Researcher: The target is the YdaS family helix-turn-helix protein from Laribacter hongkongensis.

Target sequence: MTLAEYFKKHRGRRVPMAKAMGIDPVYLSQMSCGSKPVPVHRALQIADLTQGEVSVSELRSDLSWLEVKVDFAQAAGHTPRRSLPVAD

Starting nanobody, numbered sequentially along the chain: QVQLVESGGGVVQPGRSLRLSCAASGSGSTIYLMGWYRQAPGKQRELVASISEFGILTNYADSVKGRFTISRDNSKNTMYLQMNSLKPEDTAVYYCYAGTYLITSSGTLELYDYWGQGTQVTVSS

The predicted pose of the binder on its target:
């Protein structure tokens, strides 16, 4: 599901999620509504904190390979890309 | 740089328990994934269990589900594998793994993989 759908389904989770991530709740809302891009490390954190209900590939369709690594761990040591822009 | 130090391996009888530990140290990196792999003689290294940064996403090999539990203590930067109801087929060298990222001053995210030295687990009667 999208992050916006997740927050609609689970009222009151935005502020606790932002606190766990160490970010401003406004920034998290901007990522949720699409006015700010989702950086790679934030996609990993959101997928973790939502128990996979919001996947990495949902937040960053160009990073489906990273979601496979997180789900399988068998791809550990096998990273197709070693350097990525944080926010672009 | 991240360094991984494993402990807790040993020789035990079938049906007994062991707890493996992996202490991570280093600076400047975030560990987004940790896990345990094992390799028996003549076999390929296989995933045993993995755990995410916040400890919420876990994954287990089918052969260990219900017997092994992975956990993480972020205050100690240490991962654990509780191995219950051990069987002879669990005999292997167990390796700690960490998937990390580092954000450089130039604004790029770099991904790194780190492995521990391995600890032997032997289950025999």
């Amino acid at each position: 599901m999208t992050l916006a759908e997740y927050f609609k389904k689970h009222r009151g989770r935005r502020v606790p999620m932002a606190k766990a991530m160490g970010i401003d709740p406004v920034y998290l809302s901007q990522m949720s509504c699409g006015s700010k891009p989702v950086p790679v490390h934030r996609a990993l954190q959101i997928a973790d904190l939502t128990q996979g209900e919001v996947s990495v590939s949902e937040l960053r369709s160009d990073l489906s390979w990273l979601e496979v690594k997180v789900d399988f761990a068998q791809a550990a040591g096998h990273t197709p890309r070693r350097s990525l822009p944080v926010a672009d | 740089q991240v360094q991984l130090v494993e402990s807790g391996g040993g020789v035990v009888q079938p049906g007994r328990s062991l707890r493996l530990s992996c202490a991570a140290s280093g600076s400047g990196s975030t560990i987004y994934l940790m896990g345990w792999y094992r390799q028996a003689p003549g076999k390929q290294r296989e995933l045993v269990a993995s755990i995410s940064e916040f400890g919420i996403l876990t994954n287990y090999a089918d052969s260990v589900k219900g017997r092994f539990t992975i956990s993480r203590d972020n205050s100690k930067n240490t991962m654990y594998l509780q191995m219950n109801s051990l069987k002879p087929e669990d005999t292997a060298v167990y390796y700690c793994y960490a998937g990390t990222y580092l954000i450089t001053s130039s604004g790029t995210l770099e991904l790194y993989d780190y492995w521990g030295q391995g600890t032997q687990v032997t289950v025999s009667s």

Modeller: Every structure and outcome here comes from a prediction, and none from a binding measurement.

Researcher: The first step pairs F54E in the nanobody's CDR2 with Y112F in CDR3. How does it fare?

Modeller: It comes out behind in the prediction, so the starting design remains the template. Phe54 lies against the target's Ala20, Gln45, Asp48 and Leu49, while Tyr112 has no lasting contact. The variant cannot be placed reliably. Trading a ring for a negative charge beside Asp48 is a plausible cause, though the swaps aren't separated.

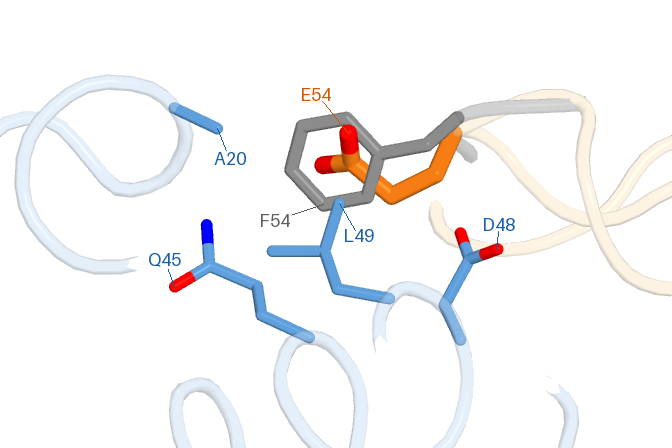
F54E, laid onto the earlier pose near target Ala20, Gln45, Asp48 and Leu49, with the old side chain gray, the new one orange and target residues blue. Here and below, any dashes link polar atoms that lie close in one sampled model; the text follows the consensus of the predictions, so the two can differ.

Researcher: What about L57Y, also in CDR2?

Modeller: The prediction puts it behind the template. Leu57 rests on the target's Asp48 and Gln51, and with tyrosine no dependable arrangement emerges. A longer, rigid ring may fit poorly where the branched leucine sits.

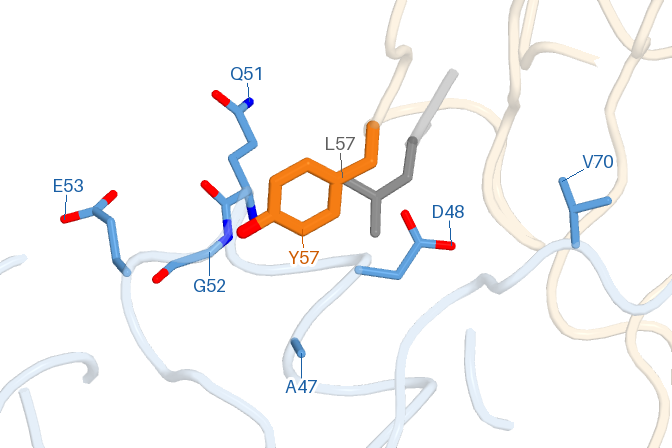
L57Y beside the target's Ala47, Asp48, Gln51 and Gly52.

Researcher: And Y32N in CDR1 together with I56F in CDR2?

Modeller: That comes out about level, and the template stays. Asn32 still touches the target's Leu44 but lacks the tyrosine's hydrogen bond to Lys69. Phe56 keeps the isoleucine's contacts with Leu49 and Gln51 and adds packing and a backbone hydrogen bond at Asp48. The nanobody shifts, with CDR3 gaining contact at the target's Val40 and Trp65 and losing some at His41 and Lys69. Gains and losses may simply cancel.

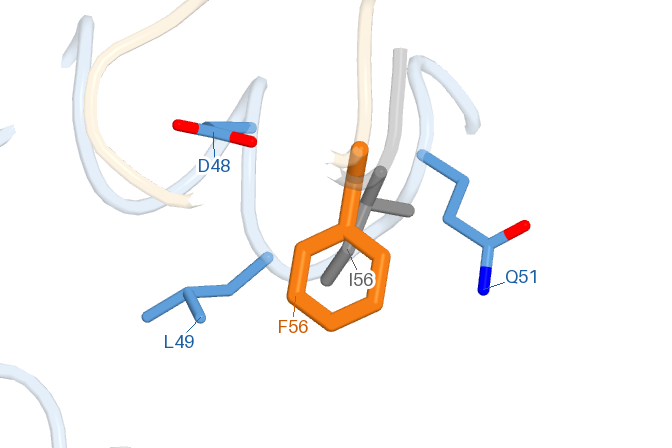
I56F with the target's Asp48, Leu49 and Gln51.

Researcher: Does S52N in CDR2 change anything?

Modeller: It falls behind in the prediction. Ser52 sits against the target's Asp48 and hydrogen-bonds to it, whereas the asparagine version has no trustworthy placement. Asparagine can donate hydrogen bonds too, so the trouble may be its longer reach in a tight spot.

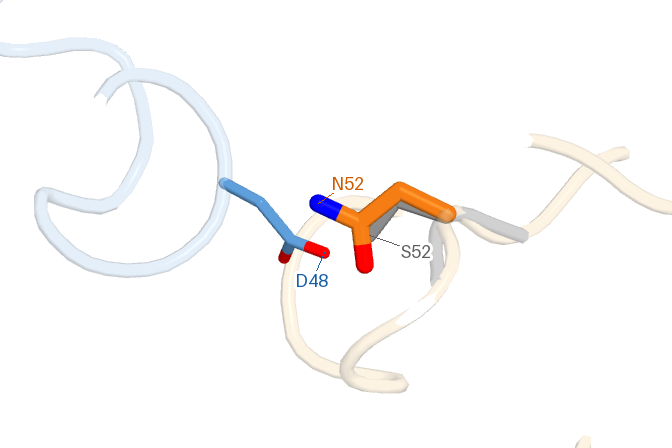
S52N, laid onto the earlier pose beside target Asp48.

Researcher: Next comes L33I in CDR1 with L109W in CDR3.

Modeller: This pair comes out behind, with its position on the target uncertain. Leu33 only grazes the target's Lys69 and Val70. Leu109 is more involved, nestling against Val40, His41 and Leu84 and pairing its backbone with that of Leu84, on a target strand. Tryptophan could crowd that pairing, but the isoleucine may contribute as well.

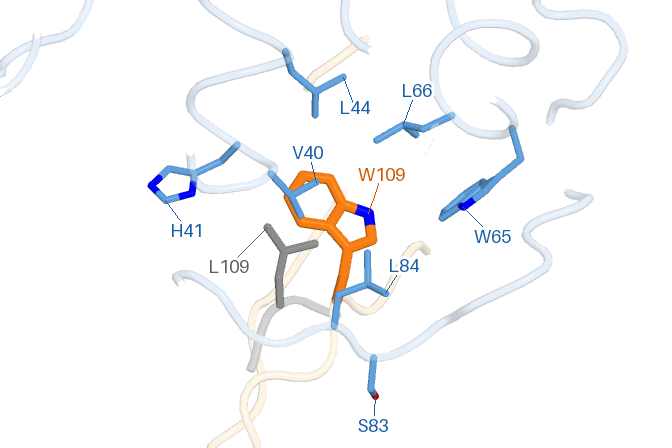
L109W, laid onto the earlier pose among target residues including Val40, His41, Trp65 and Leu84.

Researcher: How do Y32F in CDR1 and G55R in CDR2 do together?

Modeller: They trail the template in the prediction and yield no convincing complex. Tyr32 touches the target's Leu44 and hydrogen-bonds to Lys69, a bond phenylalanine cannot make. Gly55 only brushes Asp48, but glycine permits backbone turns that other residues resist, so arginine might strain the loop. Neither swap can be blamed alone.

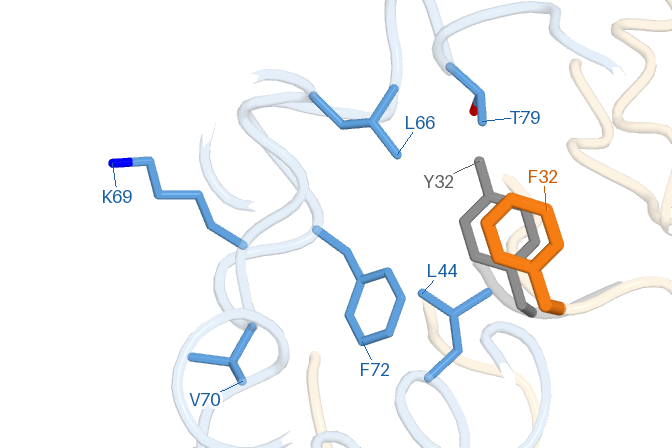
Y32F near the target's Leu44, Leu66, Lys69 and Val70.

Researcher: What does L111N do by itself in CDR3?

Modeller: It puts the design behind in the prediction. Leu111 leans on the target's Trp65 and forms a backbone hydrogen bond with Arg82. With asparagine, the nanobody finds no clear resting place. A polar amide is probably a poor partner for that tryptophan surface, and asparagine tends to disfavor extended backbones.

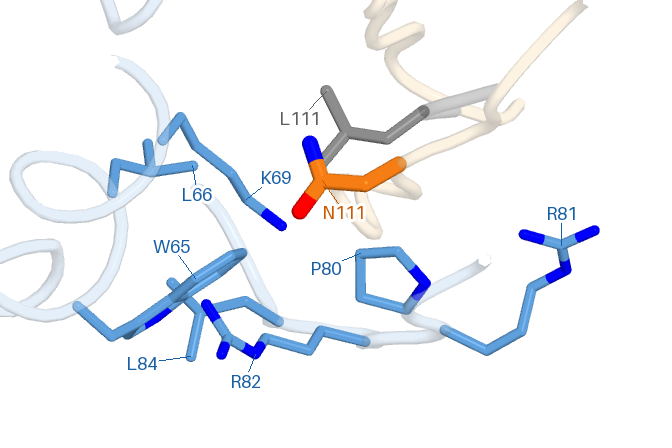
L111N among target residues including Trp65, Arg82 and Leu84.

Researcher: Suppose the swaps are F54Y in CDR2 and E110R in CDR3.

Modeller: The variant comes out behind, and its docking is unresolved. Tyrosine adds a hydroxyl to the ring that meets the target's Ala20 and Leu49. Glu110 touches Ser83, and arginine there brings positive charge toward a strand already carrying Arg81 and Arg82. Either could be unwelcome.

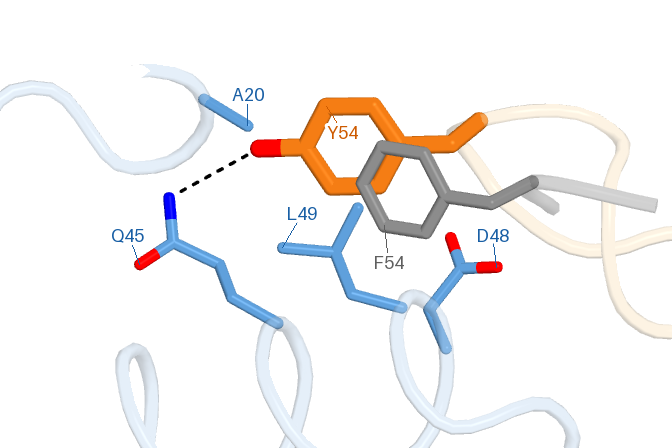
F54Y with the target's Ala20, Gln45, Asp48 and Leu49.

Researcher: And F54R with L111I?

Modeller: The prediction has this one behind too, without a credible pose. Arginine might seem to suit the target's Asp48, but it gives up the ring against Ala20 and Leu49. Isoleucine moves a branch closer to the backbone that pairs with Arg82. The losses with glutamate, tyrosine and arginine suggest that position 54 prefers phenylalanine, though each came with a second swap.

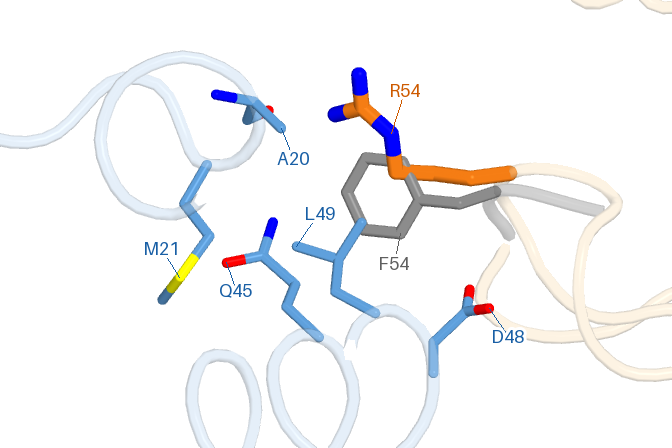
F54R, laid onto the earlier pose near target Ala20, Met21, Gln45, Asp48 and Leu49.

Researcher: What happens with Y101F in CDR3?

Modeller: It comes out ahead in the prediction and becomes the template. Tyr101 lies against the target's His41 and Leu44; Phe101 keeps both and reaches Val40. Without the hydroxyl, the ring probably settles more easily onto this largely nonpolar helix face.

The neighbors adjust too. The nanobody's Thr30 now touches His41, its Glu53 hydrogen-bonds to that histidine, and Tyr32 meets the target's Leu66. Ile103 leaves His41, and Tyr32 and Tyr97 lose their hydrogen bonds to Lys69, which therefore seem dispensable.

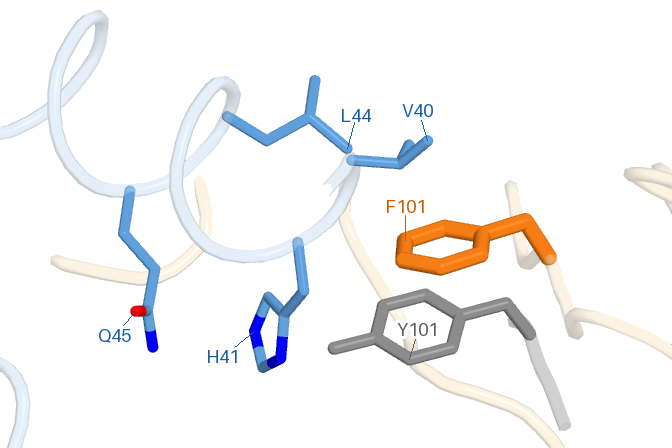
Y101F with the target's Val40, His41, Leu44 and Gln45.

Researcher: With Phe101 in place, what about Y97H and L109Q, both in CDR3?

Modeller: They come out behind the new template. Position 97 is marginal either way, grazing the target's Val70 as tyrosine and Thr79 as histidine. In this template Leu109 rests on Trp65 and Val86. Glutamine keeps the backbone link to Leu84 but turns to Val40, touching it and hydrogen-bonding to its backbone. The pose moves, and Phe101 loses the target's Leu44 while Tyr32 loses Leu66. The added hydrogen bond may not repay the lost nonpolar packing.

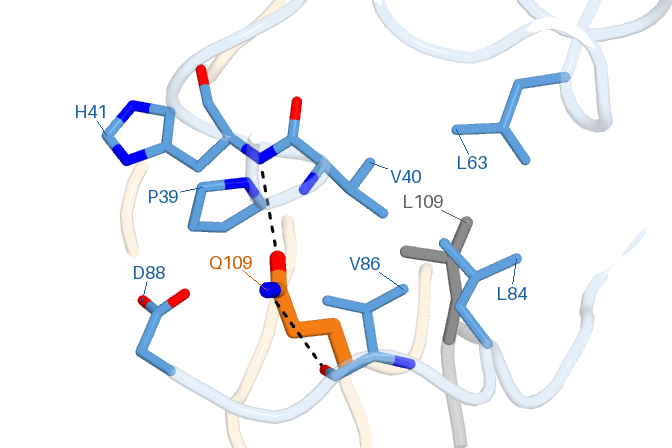
L109Q among target residues including Val40, His41, Leu84 and Val86.

Researcher: Does Y112W in CDR3 make a difference?

Modeller: It draws about level in the prediction, so it isn't kept. Tyr112 now lies against the target's Arg81, while tryptophan lies along His78, Thr79 and Pro80, and the nanobody's Leu109 picks up Val40. The larger ring seems to exchange one surface for another of similar value.

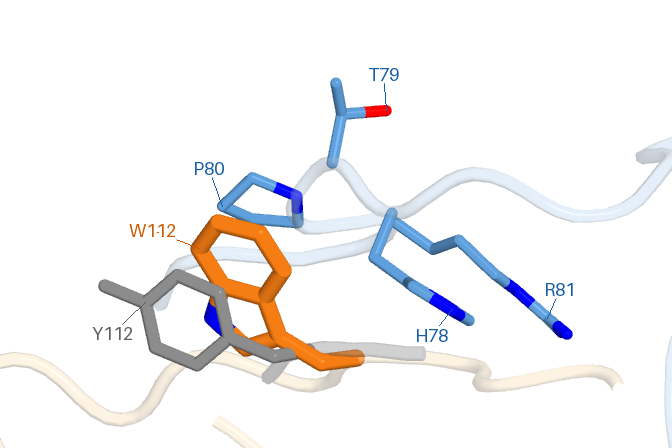
Y112W with the target's His78, Thr79, Pro80 and Arg81.

Researcher: The next step combines I56R in CDR2 with L111A in CDR3.

Modeller: That combination moves ahead in the prediction, and both swaps join the template. Arg56 keeps the isoleucine's packing on the target's Asp48 and Leu49, drops Gln51 and gains a backbone hydrogen bond to Asp48. Its charge may suit that acidic neighborhood, although no salt bridge appears.

Ala111 still touches Trp65 but loses the leucine's packing and backbone bond with Arg82, so its contacts don't explain a gain. Set beside the asparagine result, this suggests that being nonpolar matters more than being large. The credit can't be divided between the swaps.

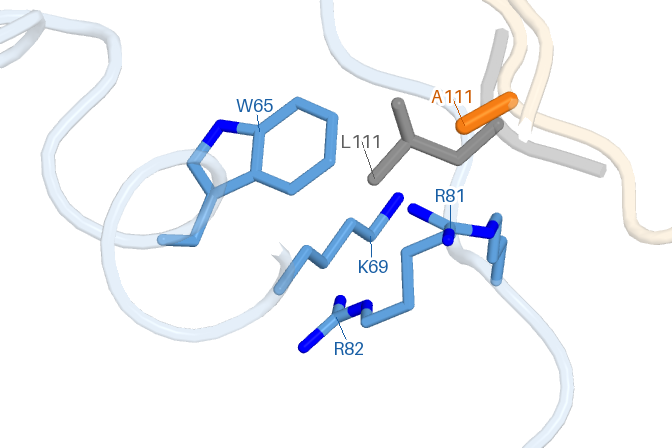
L111A near the target's Trp65, Lys69, Arg81 and Arg82.

Researcher: What if Y32F returns, this time with S52P in CDR2?

Modeller: The pair comes out ahead and is carried forward. Phe32 stays on the target's Leu44 and Leu66, giving up the hydrogen bond that Tyr32 makes to Arg81 in the outgoing template. Pro52 still touches Asp48 but lacks the serine's hydrogen bond. Meanwhile, the backbones of the nanobody's Gly55 and Leu57 gain hydrogen bonds to Asp48, and Leu57 reaches the target's Gly52.

Proline, compact and rigid, may hold CDR2 in a shape that cups the aspartate, but neither swap is isolated. The earlier loss with Y32F, on another template and alongside G55R, evidently doesn't rule out phenylalanine.

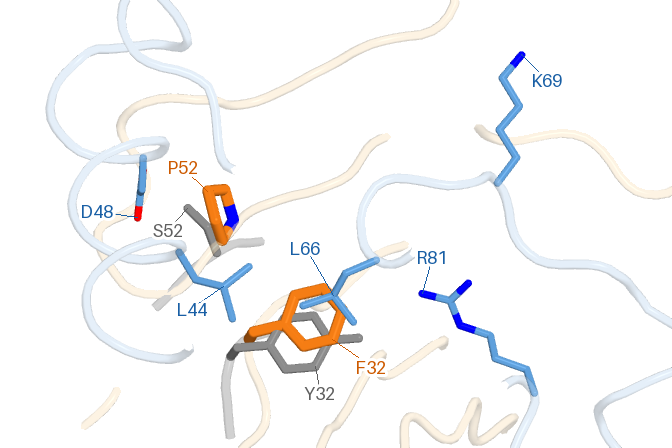
Y32F and S52P with the target's Leu44, Asp48, Leu66, Lys69 and Arg81.

Researcher: How about F101V and Y112H in CDR3?

Modeller: They drop behind the template in the prediction. Val101 touches the target's Leu44 and Leu66 but leaves Val40 and His41, and His112 has no stable contact where tyrosine meets Pro80. The nanobody slides, bringing Phe32 to the target's Val70 and Leu109 to Leu63, while Gly55 loses its bond to Asp48. Valine is probably too short to cover the ring's patch, though histidine may share the cost.

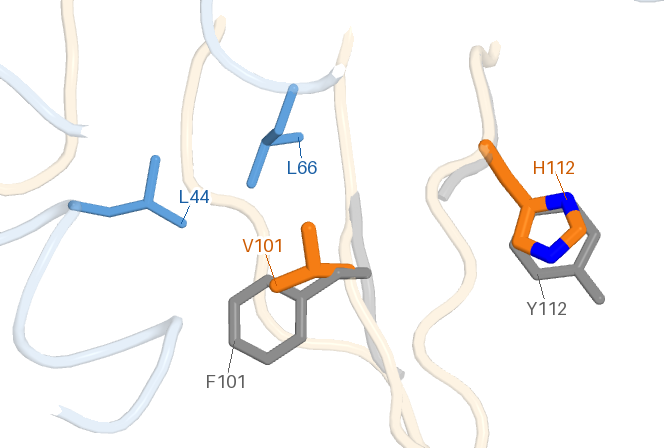
F101V and Y112H near target Leu44 and Leu66, with the old binder laid onto the new pose.

Researcher: And G55P in CDR2 with Y97I in CDR3?

Modeller: That comes out far behind, with no reliable placement. Tyr97 has no persistent target contact by now, whereas Gly55 bonds to the target's Asp48 through its backbone. Proline has no amide hydrogen to donate and restricts the turn, making it the likelier culprit, although isoleucine could disturb the nanobody's own packing.

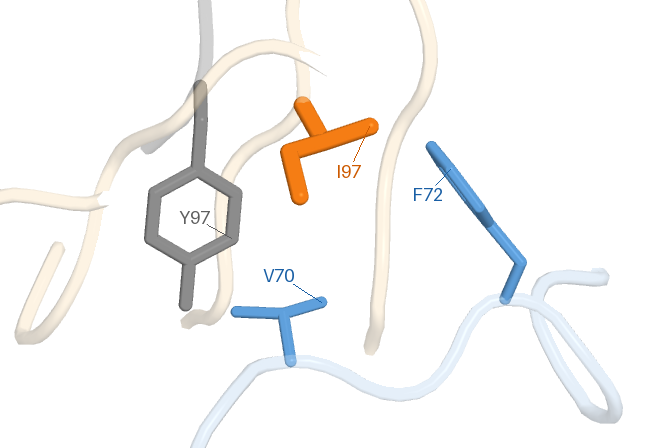
Y97I near the target's Val70 and Phe72.

Researcher: What does L57A do alone?

Modeller: The prediction leaves it far behind. Alanine retains the leucine's backbone bond and contact with the target's Asp48, but no longer reaches Gln51 or Gly52, and the pose shifts. The backbone bond alone seems insufficient. Since tyrosine also lost here, the position appears to favor a medium-sized side chain.

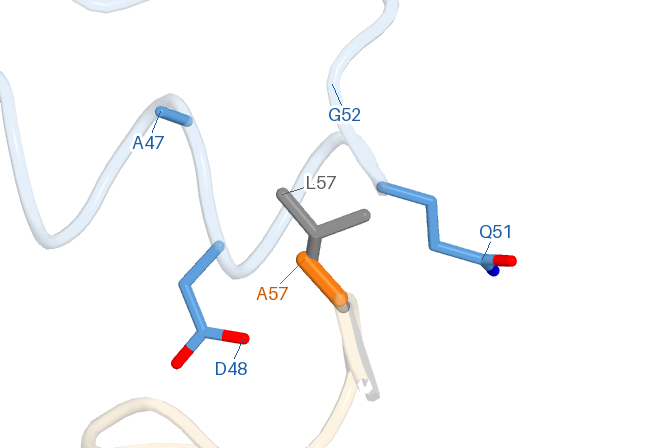
L57A with the target's Ala47, Asp48, Gln51 and Gly52.

Researcher: What about F32L in CDR1?

Modeller: It lands far behind in the prediction. Phe32 spans the target's Leu44 and Leu66, while leucine only skims Leu44. The nanobody's Thr30 and Glu53 lose their hold on His41, and Leu57 stops packing against Asp48, though Tyr112 gains the target's Arg81. Being nonpolar seems not to be enough, and the ring may brace nearby loops. Asparagine was tolerated alongside I56F, but in a shifted pose on the starting design, so this need may be specific to the present template.

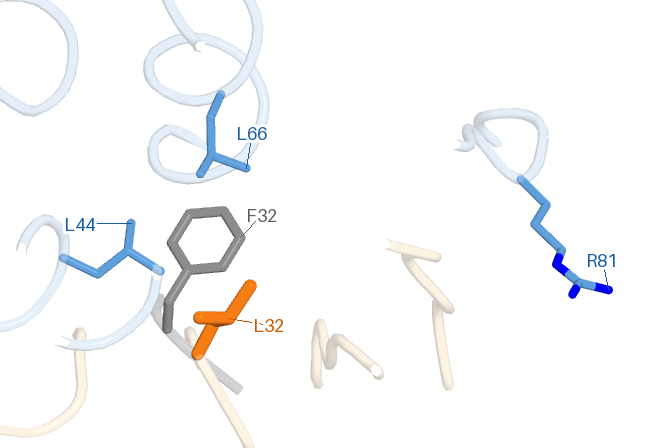
F32L with the target's Leu44, Leu66 and Arg81.

Researcher: And L57W in CDR2 together with F101P in CDR3?

Modeller: This variant comes out far behind. Trp57 keeps the backbone bond to the target's Asp48 and the contacts with Gln51 and Gly52, but packs against Ala47 instead of Asp48. Pro101 holds only Leu44, leaving Val40 and His41. Phe32 also loses the target's Leu66, and Ala111 loses Trp65. Both swaps echo earlier setbacks, a large ring at 57 and a small residue at 101, so either may be responsible.

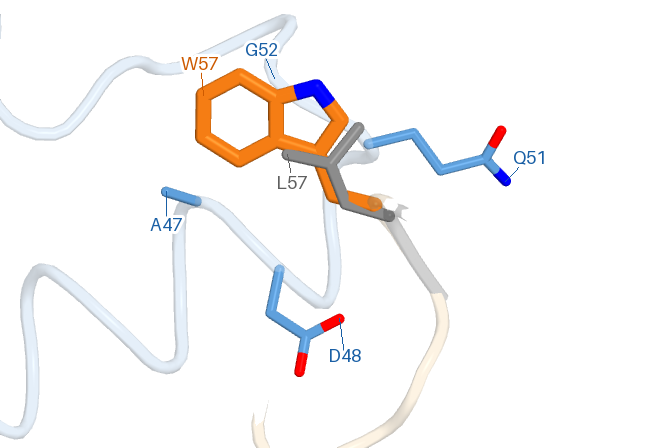
L57W with the target's Ala47, Asp48, Gln51 and Gly52.

Researcher: Which design is best overall?

Modeller: The template carrying Y32F, S52P, I56R, Y101F and L111A. It comes out far ahead of the start in the prediction, with a confidently modelled interface.

Final sequence: QVQLVESGGGVVQPGRSLRLSCAASGSGSTIFLMGWYRQAPGKQRELVASIPEFGRLTNYADSVKGRFTISRDNSKNTMYLQMNSLKPEDTAVYYCYAGTFLITSSGTLEAYDYWGQGTQVTVSS

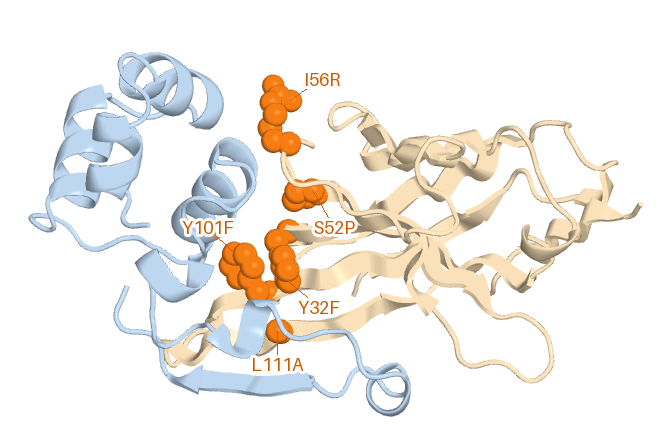
The final complex, with the target pale blue, the binder pale orange and the side chains that differ from the start as orange spheres.

Researcher: So what does this target want from a binder?

Modeller: The predictions favor a CDR2 wrapped around the target's Asp48, with backbone hydrogen bonds from the nanobody's Glu53 through Leu57. That loop does best with compact Pro52, Phe54 against the target's Ala20 and Leu49, glycine at 55, arginine at 56 and medium-sized leucine at 57. The support for Pro52, Phe54, Gly55 and Arg56 comes from paired swaps.

They also favor plain aromatic rings on the target's helices, with the nanobody's Phe101 over Val40, His41 and Leu44, and Phe32 across Leu44 and Leu66. Further along CDR3, nonpolar Leu109 and Ala111 meet the target's Trp65, and in the final model their backbones pair with Leu84 and Arg82. Position 112 accepts tyrosine or tryptophan.

The predictions argue against shrinking the rings at 32 or 101, using a much smaller or larger residue at 57, or putting asparagine at 52 or 111. Less certainly, they discourage polar groups at 54, glutamine or tryptophan at 109, and replacing Gly55.